# Reading a minibinder interface on an Ltp family lipoprotein

An arginine, with a tyrosine and glutamines nearby, gives a positive charge to one part of this binding site. The target is an Ltp family lipoprotein from Teredinibacter turnerae, or possibly one domain of it, and the binder has 78 residues.

Target sequence: MKLFRVICVIRKPSLYGFSIHYLKSSIFLATFFICGCIESAPLTETQANAVKSAKLYLGQQGISRAGLIYRLSSELGEGFTLSDATTAVESLNVNWNRQAAESAREYLSVGHFSCSKLIKKLTAYPAEGFTLSEASYGAKQAGVCN

Starting binder: MSAREFRDALNNPEEREKLKKKFSPEDLSKLIHYLDIYRSAYGDDDDDDDDDGEKKKAKEEAEKKLEEMIDALEKKAA

Modelled complex:
Amino acid sequence: MKLFRVICVIRKPSLYGFSIHYLKSSIFLATFFICGCIESAPLTETQANAVKSAKLYLGQQGISRAGLIYRLSSELGEGFTLSDATTAVESLNVNWNRQAAESAREYLSVGHFSCSKLIKKLTAYPAEGFTLSEASYGAKQAGVCN
Amino acid sequence: MSAREFRDALNNPEEREKLKKKFSPEDLSKLIHYLDIYRSAYGDDDDDDDDDGEKKKAKEEAEKKLEEMIDALEKKAA
């Protein structure tokens, strides 16, 4: 954690050349490297694999944040730990409103749902797990809510 | 296979491994997702109320669609 940032800063050598240019160049280079090292924590190999799987699921179906984490950590999925699945899903910056809209359309292709019934289904735990805000957005986009 | 057979196979560890070999991960995930939606809409309970005709027809259509998806993806995998 803290040692990682310190090591990253220390390993950046100074530039040869002009004394004044050195000062300006050192300030800019140190700023860039410090920001990069602090902002970017690498995923483990396992977490990178979880991201790969998460992208596959996201590409084929409407799925909530909670549902995706559940899928990744279940026996039917890859069986990642809850921690690794959570980290992987959070790294992707998914548009969960769009996922809810896709899921709402999928429900309406299968059965009859009123606005309130569809929202209840989209928020149902554990498989659906959309937030109320996401479910309301999705049901509205699907045309069953005003 | 039938929608019931697919559901039962998912609940059996040995049969589940056969499904994972039979279908690509993407196709299996798609089938599991549709099955979850179907079960959320209709469940496994026989809650037959006065709504026999319309609800029963909609449930049968949804189950038929699931079976059509299974058949199509099996043919793709073969």

All structures and outcomes here are computed from models of the interface, not measured. Each round makes replacements in the binder and is compared with the best design so far.

## Round 1: S29Q, I37Y, S40D

Problem: How do these replacements along helix 3 affect binding?

Solution: They are predicted to impair it. Originally, binder Ser29 hydrogen-bonds to target Gln60, Gln61 and Arg71, while Ile37 and Ser40 lie against target Tyr107. Larger side chains might crowd these spots, but the variant has no reliable pose to confirm it.

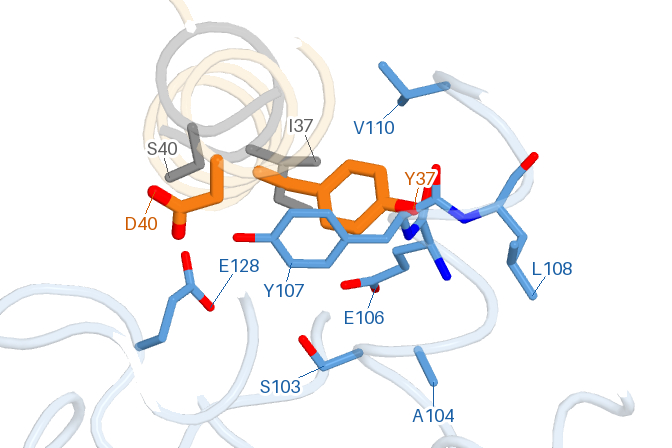
S40D and I37Y are overlaid on the earlier pose near target Glu106, Tyr107 and Val110, with old side chains gray, new ones orange and target residues blue. These views use one predicted model apiece and draw its polar contacts as dashes; the text follows the consensus of the predictions, so the two can differ.

## Round 2: I32Q, H33T, Y34L, A41D

Problem: What follows from this set in helix 3?

Solution: The modelled interface deteriorates, and the binder's placement becomes uncertain. Threonine may be too short for His33's hydrogen bonds to target Gln61 and Glu106, and aspartate puts charge where Ala41 meets target Phe113. Neither effect is isolated.

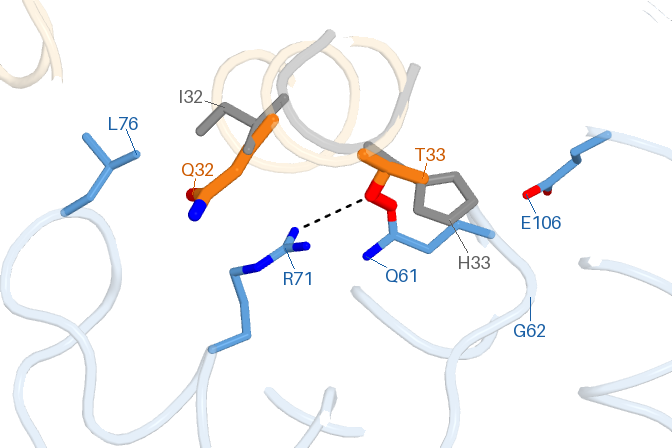
H33T and I32Q are shown near target Gln61, Arg71 and Glu106.

## Round 3: K20N

Problem: Does this replacement in helix 2 matter?

Solution: The variant is expected to be a weaker binder. Lys20 only grazes target Glu75 and Gly77, so its contacts do not explain why the prediction loses a dependable pose.

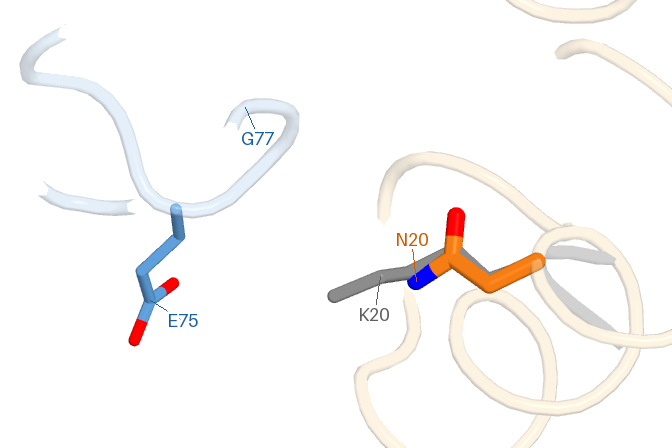
K20N is overlaid on the earlier pose beside target Glu75 and Gly77.

## Round 4: S29V, S40L, A62N

Problem: How does the design fare with both serines made hydrophobic, plus A62N?

Solution: It is inferior by the score, with no settled pose. Valine cannot make Ser29's side-chain hydrogen bonds, and leucine adds bulk beside target Tyr107 and Lys121. Either could contribute.

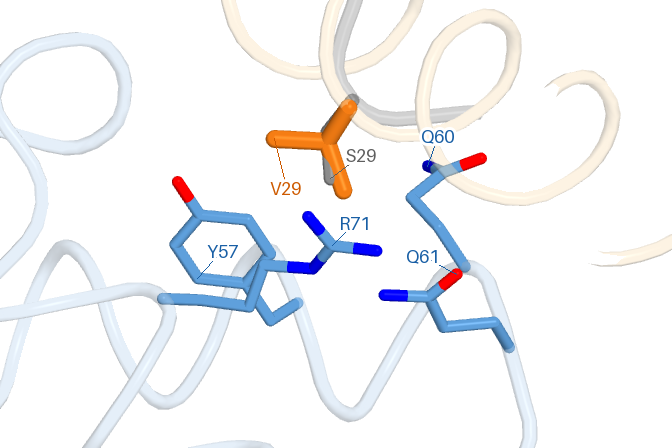
S29V is shown with target Tyr57, Gln60, Gln61 and Arg71.

## Round 5: I37T, Y42V, A58W

Problem: What happens when two side chains shrink and one in helix 4 grows?

Solution: The combination is predicted to impair binding. All three original residues touch target Val110, Ala58 only faintly, and Tyr42 also hydrogen-bonds to its backbone. Disturbed packing there is plausible, though the new arrangement is unresolved.

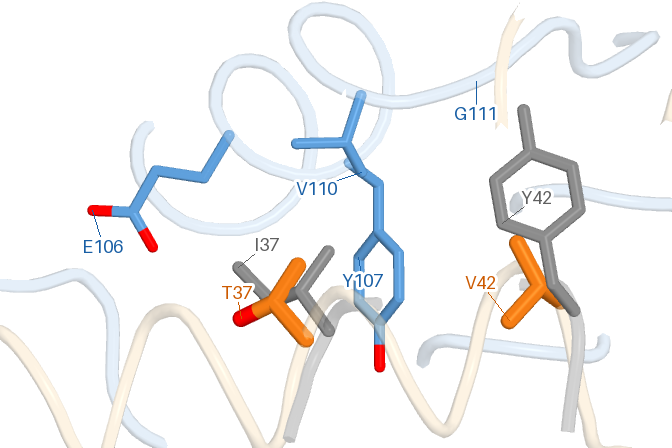
I37T and Y42V are shown near target Tyr107, Val110 and Gly111.

## Round 6: H33A

Problem: What does trimming this histidine to a methyl group do?

Solution: The modelled interface deteriorates and no trustworthy pose remains. Alanine cannot reproduce His33's hydrogen bonds to target Gln61, Glu106 and the Gly62 backbone. This lone replacement suggests that the position needs a polar group with some reach.

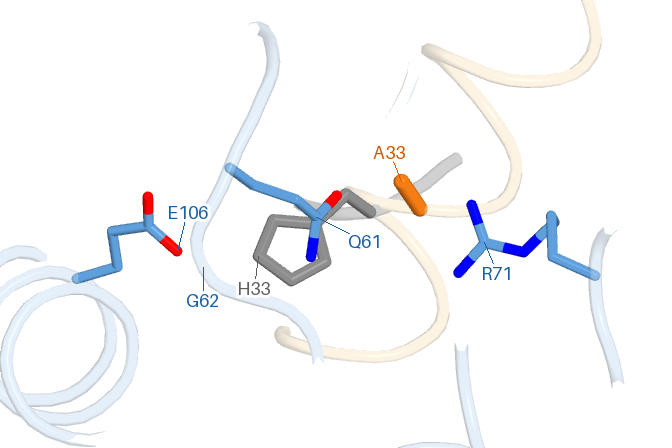
H33A is shown with target Gln61, Gly62, Arg71 and Glu106.

## Round 7: E26D, D27E, Y34F, A41N

Problem: How do three conservative replacements perform alongside A41N?

Solution: The variant is inferior by the score. Glu26 originally rests on target Leu56, Tyr34 on Val110 and Ala41 on Phe113. Polar asparagine may suit that aromatic ring poorly, but without a clear pose the cause stays open.

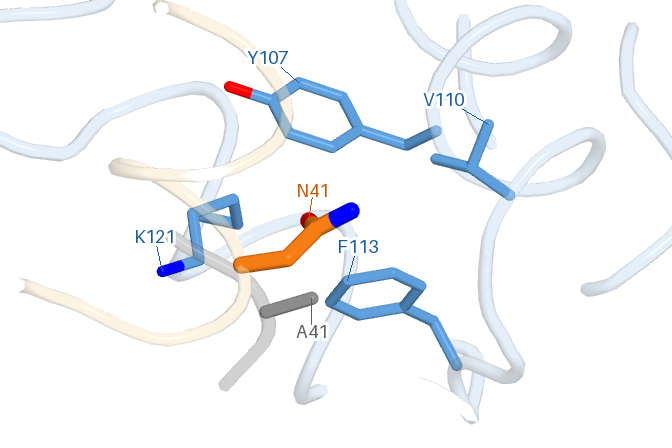
A41N is shown near target Tyr107, Val110, Phe113 and Lys121.

## Round 8: R16Y, S29D, H33K, S40A

Problem: What results from these replacements in helices 2 and 3?

Solution: A weaker binder is expected, and its position is poorly defined. Tyrosine gives up Arg16's salt bridge to target Glu75, and lysine may not reproduce His33's hydrogen bonds. No single replacement can be blamed.

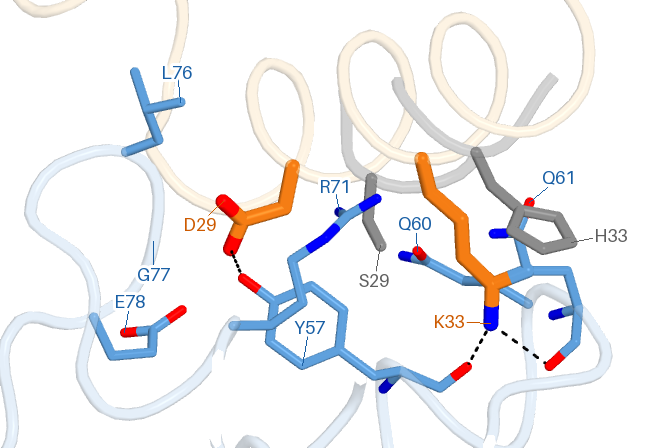
H33K and S29D are shown near target Tyr57, Gln61 and Arg71.

## Round 9: S29N, A41E, Y42H, K65I

Problem: How does the interface respond to this set in helices 3 and 4?

Solution: The modelled interface deteriorates, leaving the pose in doubt. Glutamate brings charge to the contact with target Phe113, while histidine may miss Tyr42's hydrogen bond to the target Val110 backbone.

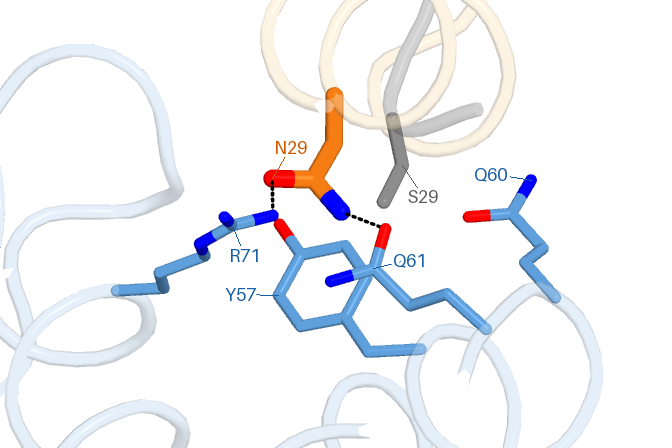
S29N is shown with target Tyr57, Gln60, Gln61 and Arg71.

## Round 10: L10F, I37T, S40D

Problem: What is the effect of an aromatic in helix 1 and more polarity in helix 3?

Solution: It is predicted to impair binding. Binder Leu10 originally packs on target Leu76, and Ile37 and Ser40 on Tyr107. Threonine and aspartate may suit that ring less well, although the new contacts cannot be established.

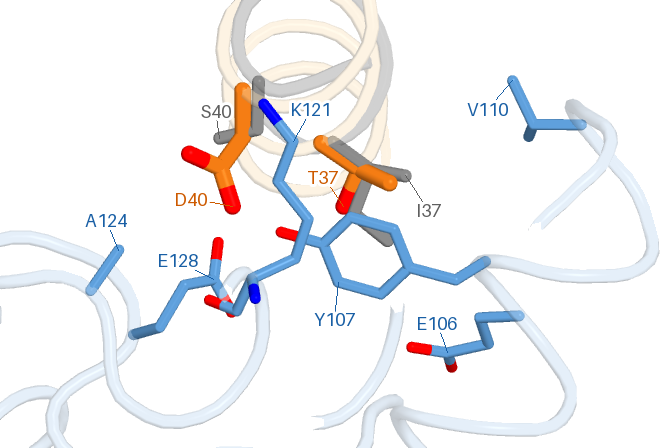
S40D and I37T are overlaid on the earlier pose near target Tyr107, Val110 and Lys121.

## Round 11: R16Q, K20M, S29D, A62S

Problem: How does a variant with two fewer basic residues and an added acid compare?

Solution: It is inferior by the score and docks ambiguously, so the starting design remains the best design so far. Both Arg16 and Lys20 lie near target Glu75, and removing their charges may cost attraction there.

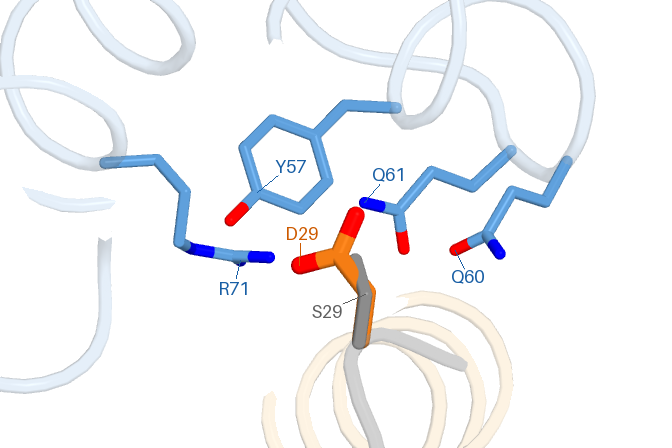
S29D is overlaid on the earlier pose beside target Tyr57, Gln60, Gln61 and Arg71.

## Round 12: K30Q

Problem: What does neutralizing this lysine in helix 3 do?

Solution: It is predicted to improve binding greatly, and is carried forward. Both side chains merely brush target Gln60 and Gln61. Elsewhere, binder Pro25 gains packing on target Gly77 and Ser40 on Phe113, while Ser29 loses its hydrogen bond to Gln61. The helix may sit a little differently, but these contacts do not account for so large a gain.

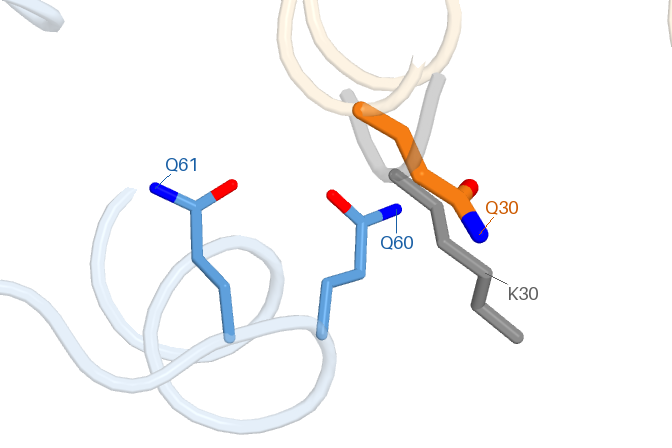
K30Q is shown beside target Gln60 and Gln61.

## Round 13: E26P, S29D, S40A, K65Q

Problem: How do these replacements fare on top of K30Q?

Solution: The modelled interface improves, and all four are kept. Glu26 sits near the like charge of target Glu78; proline removes that likely repulsion and makes a backbone hydrogen bond to Gln60. Asp29 turns serine's hydrogen bond with target Arg71 into a salt bridge and also bonds to Gln61.

Ala40 loses packing on target Tyr107, keeps Phe113 and Lys121, and gains a backbone hydrogen bond to Lys117. Position 65 has no steady contact either way. Credit cannot be divided, and since S29D and S40A also appear in inferior variants, context probably matters.

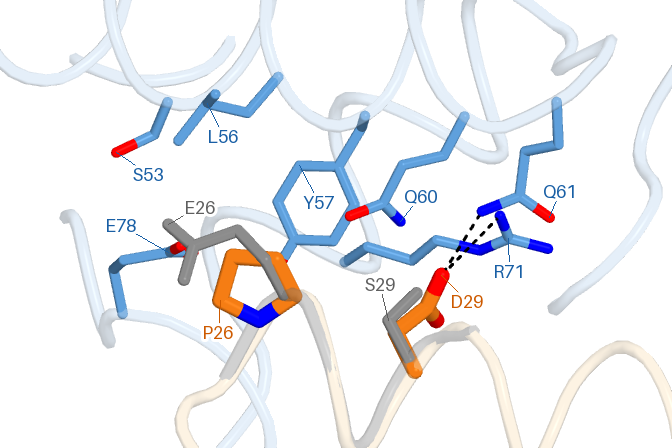
S29D and E26P are shown near target Leu56, Tyr57, Gln60, Arg71 and Glu78.

## Round 14: R16Y, H33R, I37M

Problem: What do these replacements in helices 2 and 3 bring?

Solution: The result is superior by the score and becomes the best design so far. Arg33 keeps histidine's hydrogen bond to target Gln61, adds one to Ser103, and forms salt bridges with Glu106 and Glu128. Its long, branched end may offset the like charge of nearby target Arg71.

Tyr16 trades the salt bridge with target Glu75 for packing on Leu76, and Met37 keeps isoleucine's partners. Binder Asp27 and Gln30 gain hydrogen bonds to target Gln60, while Pro26 loses its own and packs on Tyr57. Binder Lys20 loses packing on Leu76. The gain belongs to the set.

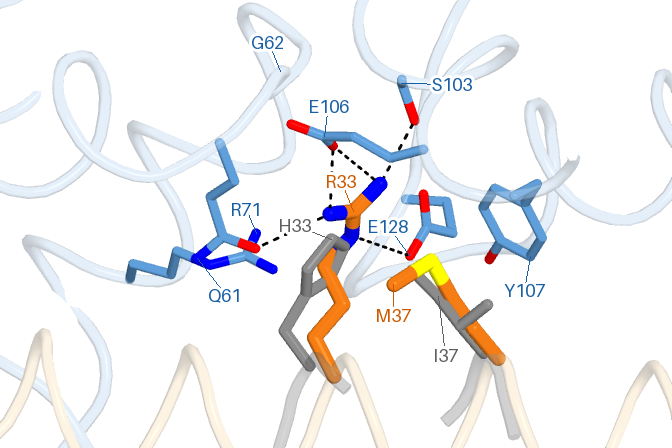
H33R and I37M are shown near target Gln61, Ser103, Glu106, Tyr107 and Glu128.

## Round 15: D29E, Q30E, Y34R, M37I

Problem: How does helix 3 respond to these replacements?

Solution: The variant is expected to be a much weaker binder, with no dependable pose, and is dropped. The longer Glu29 may misalign the salt bridge to target Arg71. Glu30 adds charge beside target Gln60, and Arg34 replaces a ring packed on Val110.

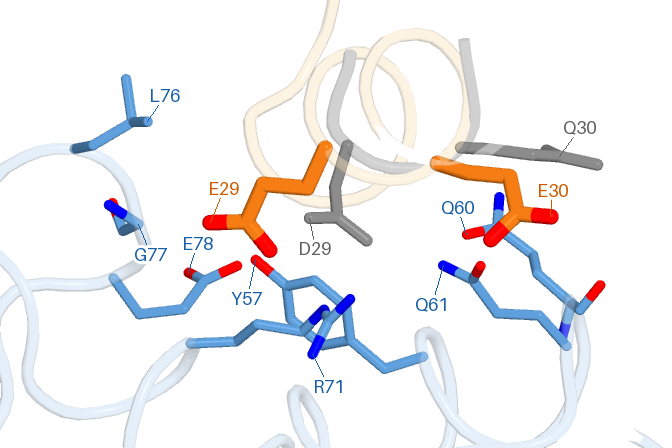
D29E and Q30E are overlaid on the earlier pose near target Tyr57, Gln60, Gln61 and Arg71.

## Round 16: D29S, M37A, Y38F

Problem: What happens when serine returns alongside M37A and Y38F?

Solution: The modelled interface deteriorates sharply, its pose becomes uncertain, and the variant is dropped. Serine cannot form a salt bridge with target Arg71, and alanine probably leaves a gap against Glu106, Tyr107 and Val110. Binder Tyr38 has only marginal contact with Val110.

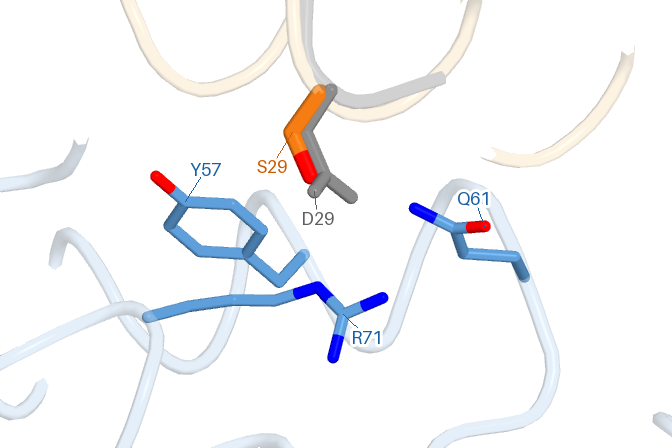
D29S is overlaid on the earlier pose beside target Tyr57, Gln61 and Arg71.

## What this target wants

The best design overall comes from round 14 and carries R16Y, E26P, S29D, K30Q, H33R, I37M, S40A and K65Q. Its interface is confidently modelled, and it is expected to be a much stronger binder than the start.

Final binder: MSAREFRDALNNPEEYEKLKKKFSPPDLDQLIRYLDMYRAAYGDDDDDDDDDGEKKKAKEEAEKQLEEMIDALEKKAA

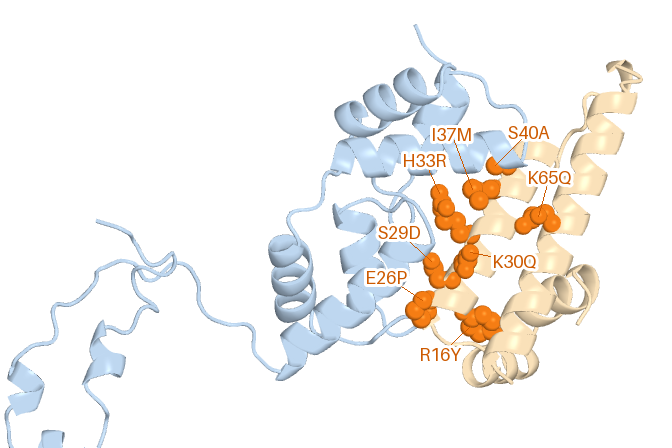
The final complex shows the target in pale blue, the binder in pale orange and the changed side chains as orange spheres.

Binder helix 3 carries most of the interface. In its polar stretch, the predictions favor neutral glutamine at 30 beside target Gln60, and a long hydrogen-bonding side chain at 33, with arginine reaching target Glu106 and Glu128. In combination, they also favor aspartate at 29 facing target Arg71 and uncharged proline at 26 over Leu56 and Tyr57.

Further along, they favor a sizeable hydrophobic residue at 37, tyrosines at 34 and 42 around target Val110, and small residues at 40 and 41 against Phe113. From helix 2, Tyr16 covers target Leu76.

The clearest things to avoid are lysine at 30, alanine at 33 and, in the starting design, asparagine at 20. The predictions also disfavor small residues at 37 and bulk or charge at 40 and 41, though that evidence comes only from combined replacements.